Engineer: The target is a bacterial DUF4129 domain-containing protein, possibly just one domain of it, and the binder is a nanobody.

Target sequence: MWILTTIGFFSIVQKPRQSGLTIRSRVATDLDRLRTTYLPTLSATVAGAGTDYPYRATVGREEFALALAQIARDITYANFKGEVARRHGHERERTYSKVWGVLQELEGGSS

Starting nanobody: EVQLVESGGGLVQAGGSLRLSCVASGITLKDDIVAWYRQPPGNERDWVATILGEATYYADSVKGRFTVSRDNAKNTLYLQMNSLEPEDTATYYCWDLSNKIWGQGTLVTVSS

Predicted structure:
């Protein structure tokens, strides 16, 4: 799963024989915010351990599901990109706008 | 002011029972995601149990022994702990995930 949120961008997978989940980020501070706001038991951030992402941590499946429930309940903004700009500045917002632009290609797809 | 205040911790023998309380003020727990966490001495914080509405969720280590509940009239979260083991020794915290607020903690010591 990939999620873009007002606290960061995360990739979430279950690795082979893992009982919990691995949460990966491009930015270490995204994992720090996730830990302090939604996932107190998110493990210490490991740097440089992944081939696809520079930062990762682990958490239990149920805890992650409940954190997602609260992230959804916390949606109070009318415009996601505007809220990202307000919280994290225009550089982060511009990056997310490029993702939004790439995803518009789905509208032009005949399949 | 918004506060969560835990109580009911103490010394208990293995196999015994305790009930922890978490009283909220300045916020209403009724519709919140509210949880118990614990921190064993010298160790990392662990998740114990969560309540959302009438749904309850437990860590594997406490399933069948611990019960989380809420009294909306008293604005209070409970943790009923049965069949206590020395490994349950920790400071127990309540956490309101909706408001991002921790209580101060209450110490539970389980002697063998």

Where is the site?

Analyst: It spans the target's helical residues T37 and Y38, loop residues L39 to T41, and a helical face running from E62 to D74. Numbering is sequential along each chain, without an antibody scheme. Every structure and binding outcome here is predicted, with no measurement behind it.

Engineer: Take Y to D at position 57 with S to A at position 98. The binder's Y57, in CDR2, rests against target L66, and S98, in CDR3, hydrogen bonds to target Q70. How does predicted binding change?

Analyst: It erodes badly, and the complex cannot be placed reliably. Losing either the ring or the hydroxyl could be responsible. The starting design remains the incumbent, our best so far.

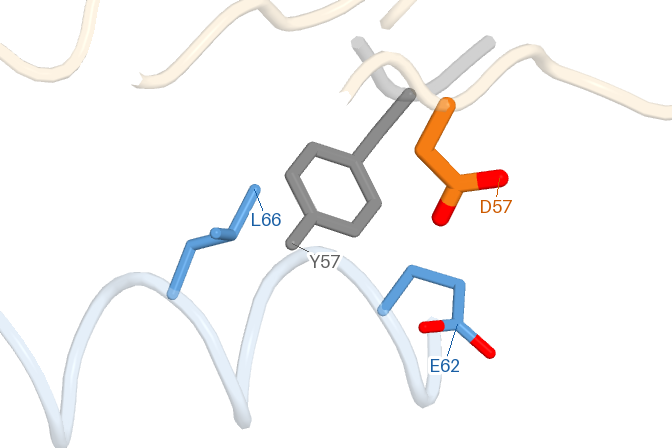
Y to D at position 57 near target E62 and L66, with the old side chain gray, the new one orange and target residues blue. Each close-up shows one of several predicted models, with close polar atoms joined by dashes; only those that persist from model to model count as bonds in the text.

Engineer: Try D to S at position 31 with Y to L at position 57. In CDR1, D31 makes a backbone hydrogen bond to target R73, while Y57 covers L66. The predicted consequence?

Analyst: Decline. S31 keeps the backbone bond, and L57 touches target E62 and L66. Leucine may cover less than a ring, or D31's charge may help near R73; the pairing leaves that open.

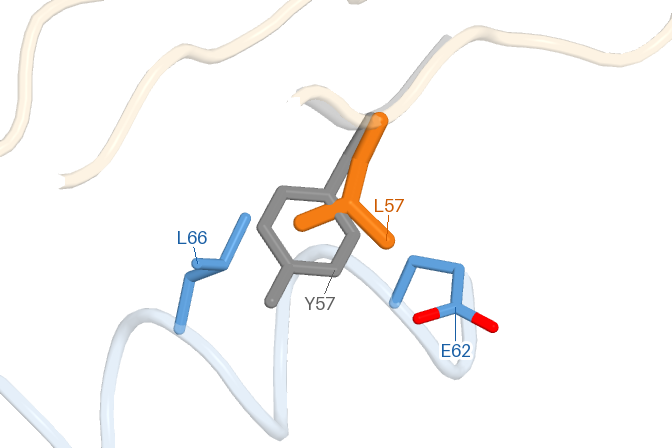
Y to L at position 57, beside target E62 and L66.

Engineer: With D to G at position 32, where the CDR1 aspartate only grazes target R73, is the modelled complex more or less stable?

Analyst: More stable, and this becomes the incumbent. G32 also just grazes R73, so contacts don't explain it. Glycine may let the loop adopt a more suitable backbone shape.

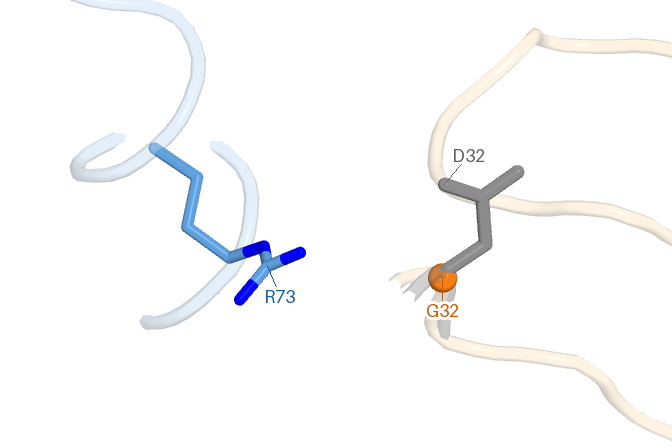
D to G at position 32, near target R73.

Engineer: Consider D to Y at position 31 and I to Y at position 33. D31 has its backbone bond to R73, and I33 lies against target A69 and Q70. Would these hurt?

Analyst: Yes, they are predicted to hurt severely, leaving no dependable binding arrangement. The rings may crowd CDR1 against the helix, though neither can be blamed individually.

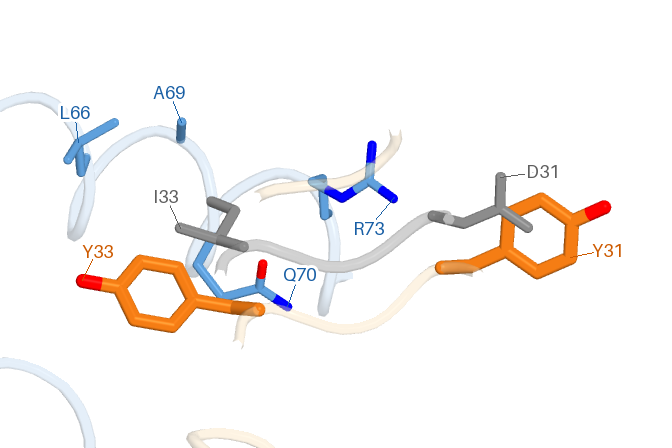
I to Y at position 33 and D to Y at position 31, with target L66, A69, Q70 and R73.

Engineer: Now G to S at position 32 and I to L at position 33. G32 skims R73, and I33 meets A69 and Q70. Is predicted affinity enhanced over the incumbent?

Analyst: No, diminished. S32 still skims R73, but L33 contacts target L66 instead. That shift or the loss of glycine's flexibility could account for it.

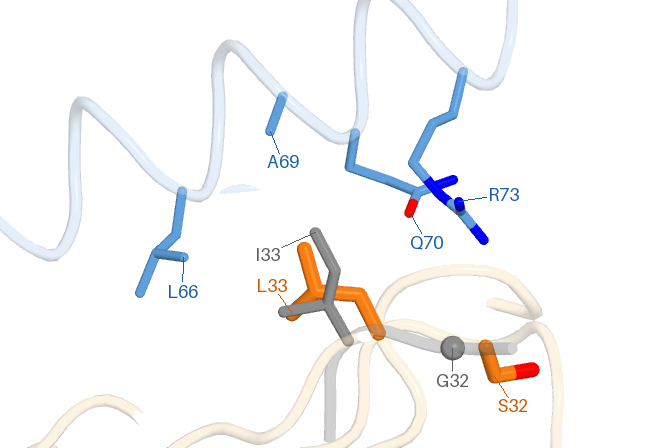
I to L at position 33 and G to S at position 32, with target L66, A69, Q70 and R73.

Engineer: What does Y to D at position 57 do alone, replacing the ring that rests on L66?

Analyst: It sharply weakens predicted binding, with no trustworthy placement. This substitution is therefore harmful by itself. A carboxylate probably suits neither the greasy L66 nor the target's acidic E62 nearby.

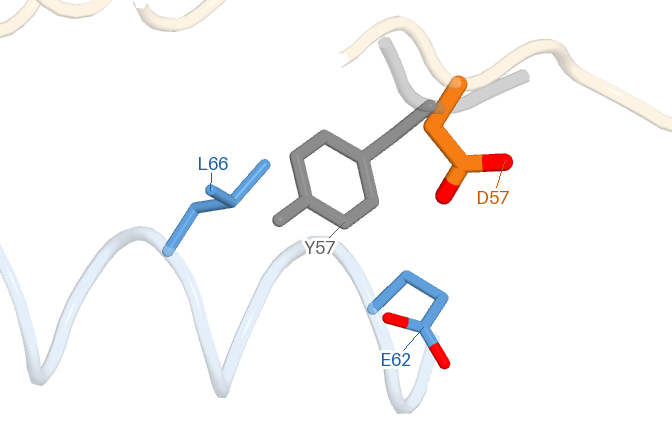
Y to D at position 57, next to target E62 and L66.

Engineer: Pair T to I at position 50 with L to G at position 97. T50, in CDR2, touches L66, and L97, in CDR3, sits against target Y38 and Q70. Your prediction?

Analyst: Decline, and a steep one. The binder finds no convincing position. Added bulk at 50 or a missing side chain at 97 might each disturb the fit.

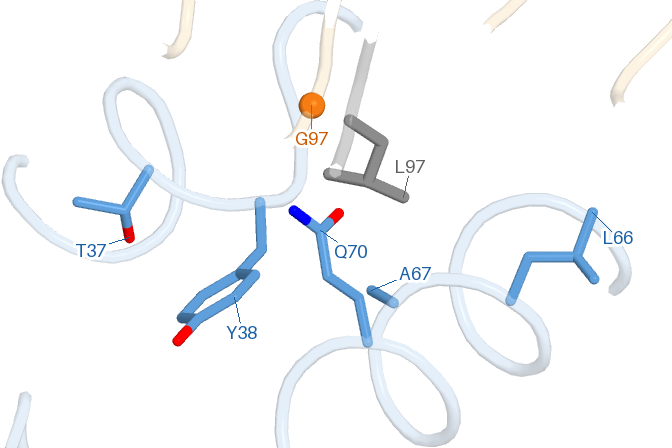
L to G at position 97, among target T37, Y38, L66, A67 and Q70.

Engineer: Suppose I to N at position 33 and K to F at position 100. I33 contacts A69 and Q70. K100, in CDR3, lies along target T37 and Y38 and forms a salt bridge with target D74. More or less stable?

Analyst: Much less stable in the prediction, and the docking is uncertain. Phenylalanine cannot make that salt bridge, and asparagine makes a nonpolar contact polar. Either could matter.

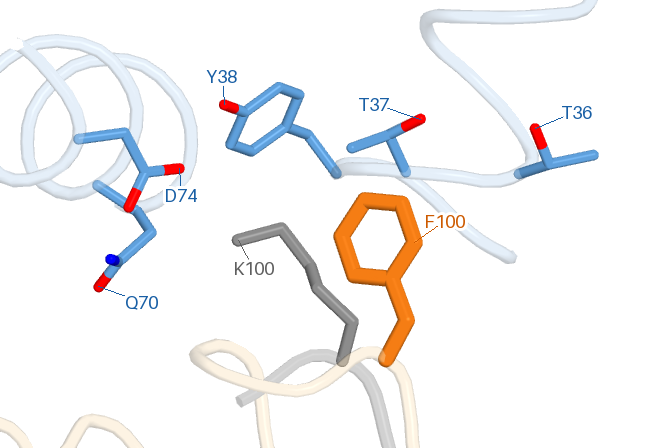
K to F at position 100, with the variant laid onto the earlier design's pose near target T37, Y38 and D74.

Engineer: Would T to I at position 50 hurt by itself, given that the threonine touches L66?

Analyst: Yes, a large loss is predicted. I50 still touches L66, binder I33 now reaches it too, and framework Y37 of the binder gains a hydrogen bond to target E63. These additions don't explain a loss, though the position may need threonine's smaller size or its hydroxyl.

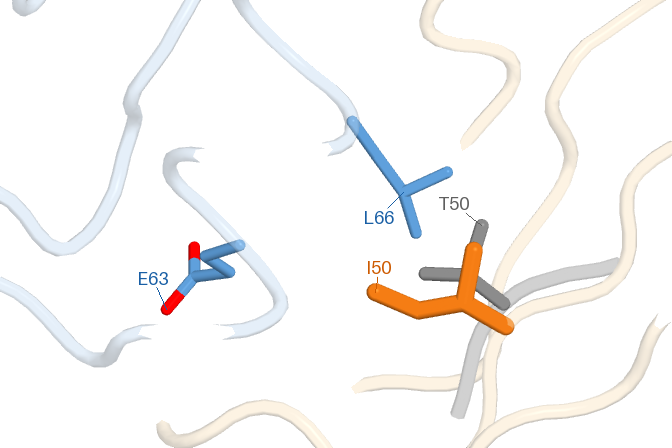
T to I at position 50, beside target E63 and L66.

Engineer: Does L to S at position 97, where leucine meets Y38 and Q70, enhance predicted affinity?

Analyst: No, it is comparable, and the incumbent stays. S97 keeps Q70 but loses Y38. The binder's S98 gives up its hydrogen bond to Q70, while I33 gains contact with R73. These shifts may offset one another, and leucine appears dispensable.

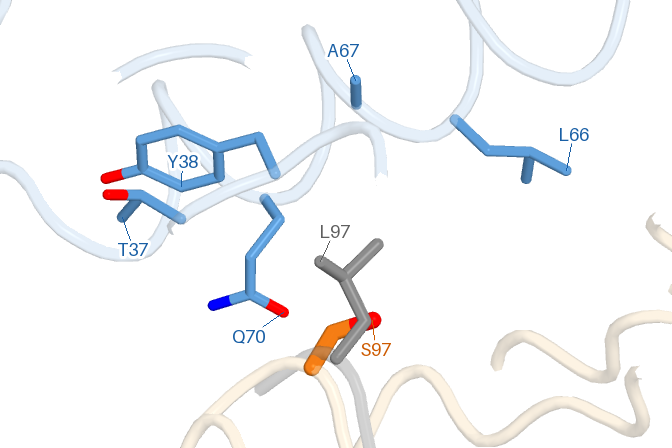
L to S at position 97, among target T37, Y38, L66, A67 and Q70.

Engineer: How about S to V at position 98, where serine hydrogen bonds to Q70?

Analyst: It erodes predicted binding heavily. V98 has no hydroxyl and hardly reaches Q70. Since the previous design loses that bond without clear cost, valine's branched, nonpolar shape may be part of the problem.

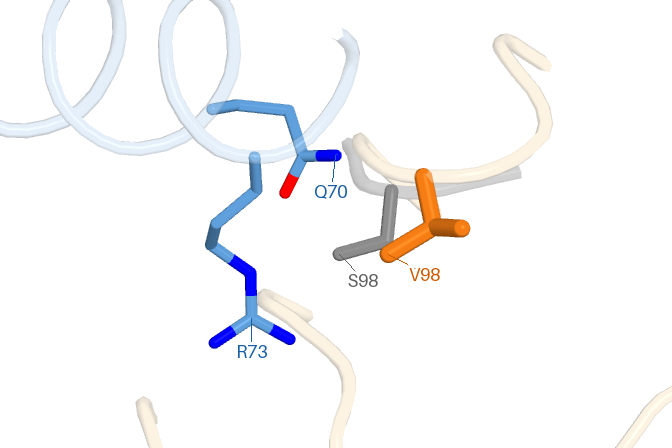
S to V at position 98, near target Q70 and R73.

Engineer: Give me a verdict on Y to S at position 57, again replacing the ring against L66.

Analyst: Decline, as predicted for this complex. S57 hydrogen bonds to target E62, and binder Y37 to target E63, but position 57 no longer covers L66. The polar contacts apparently cannot repay the lost nonpolar packing.

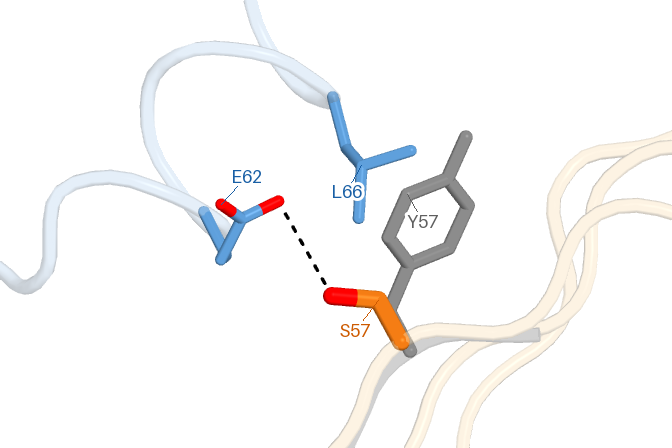
Y to S at position 57, beside target E62 and L66.

Engineer: Combine L to F at position 52 with Y to F at position 57. L52, in CDR2, only brushes L66 and R73, and Y57 rests on L66. Is the modelled complex more or less stable?

Analyst: More stable, and both substitutions pass into the new incumbent. F52 lies against R73, where an aromatic face can favor arginine's flat, charged group. F57 keeps a ring on L66. The new contact is a plausible cause, but neither substitution is tested alone.

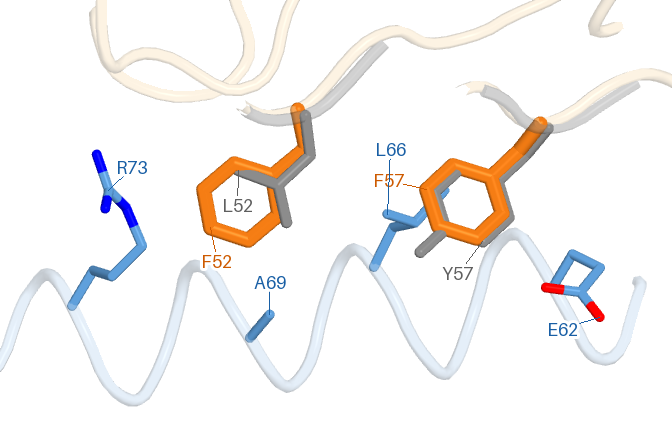
Y to F at position 57 and L to F at position 52, with target E62, L66, A69 and R73.

Engineer: Would F to S at position 57 hurt, with phenylalanine now the residue against L66?

Analyst: Yes, it is expected to hurt greatly. S57 makes only glancing contact with E62 and L66, and a contact gained between binder I33 and target A69 doesn't compensate. Again, L66 seems to need broad cover.

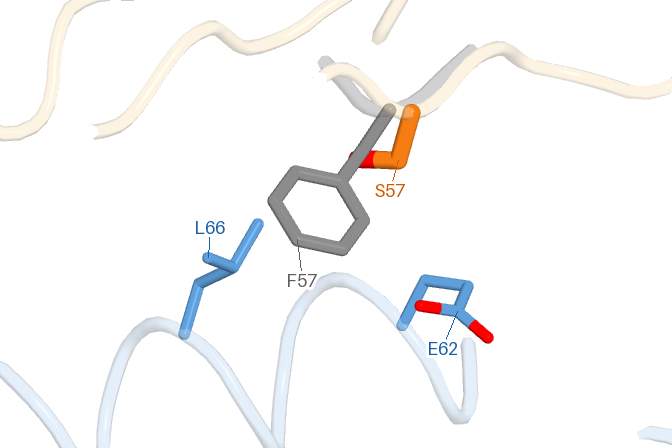
F to S at position 57, beside target E62 and L66.

Engineer: Take L to K at position 97, where leucine sits against Y38 and Q70. Is computed affinity enhanced?

Analyst: No, greatly diminished, and no reliable arrangement emerges. Serine is tolerated here, so lysine's length or charge is a likelier cause than simply losing leucine.

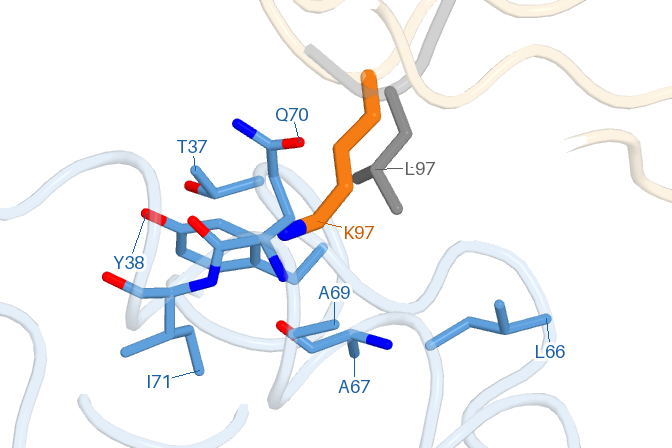
L to K at position 97, with the variant laid onto the earlier design's pose near target Y38, L66 and Q70.

Engineer: And how does L to W at position 97, replacing that same leucine against Y38 and Q70, change binding?

Analyst: Predicted binding falls steeply. W97 touches Y38, L66 and Q70 and hydrogen bonds to the backbone of Y38, while binder I33 gains A69 and R73. The contacts don't explain the drop, but so large a ring may strain the fit.

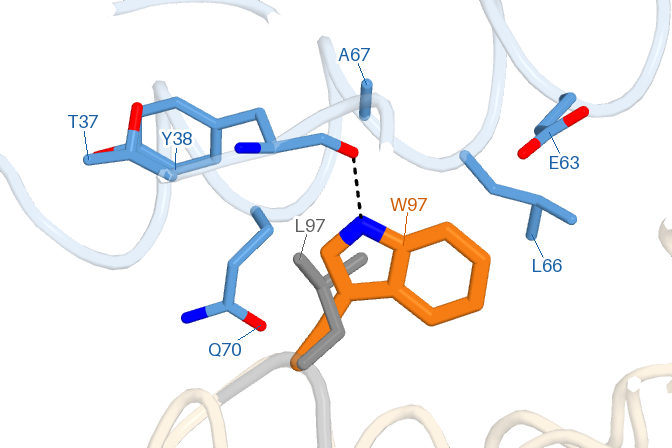
L to W at position 97, among target Y38, E63, L66 and Q70.

Engineer: Which design is best overall?

Analyst: The one carrying D to G at position 32, L to F at position 52 and Y to F at position 57. It is predicted to bind better than the start, with moderate confidence in its interface.

Final nanobody: EVQLVESGGGLVQAGGSLRLSCVASGITLKDGIVAWYRQPPGNERDWVATIFGEATFYADSVKGRFTVSRDNAKNTLYLQMNSLEPEDTATYYCWDLSNKIWGQGTLVTVSS

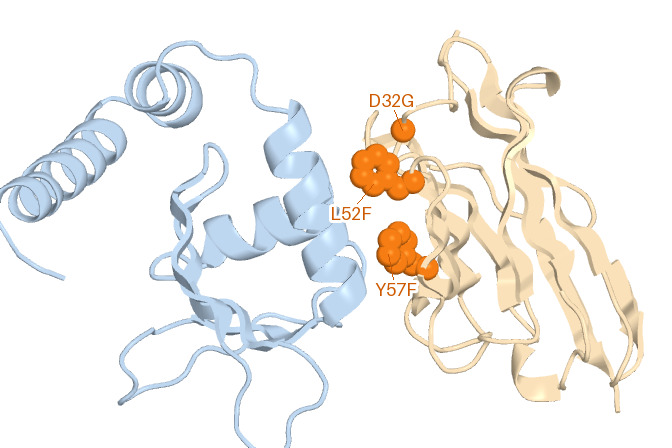
The whole final complex, with the target pale blue, the binder pale orange and side chains that differ from the start as orange spheres.

Engineer: What does this target want from a binder?

Analyst: The predictions favor an aromatic ring at binder position 57 and threonine at 50, both against target L66. They favor glycine at 32, serine at 98 by Q70, and leucine or serine at 97. Phenylalanine at 52 against R73 looks useful, though it is only seen alongside F57.

The best design also keeps D31 by R73, I33 against Q70 and K100 paired with D74, none of them varied alone. Its Y37, W95 and W102 surround target P40, and its W47 meets E62 and E63, all untested.

The predictions disfavor aspartate or serine at 57, isoleucine at 50, valine at 98, and lysine or tryptophan at 97. Extra contacts alone are a poor guide here, since several designs gain them and are still predicted to bind worse.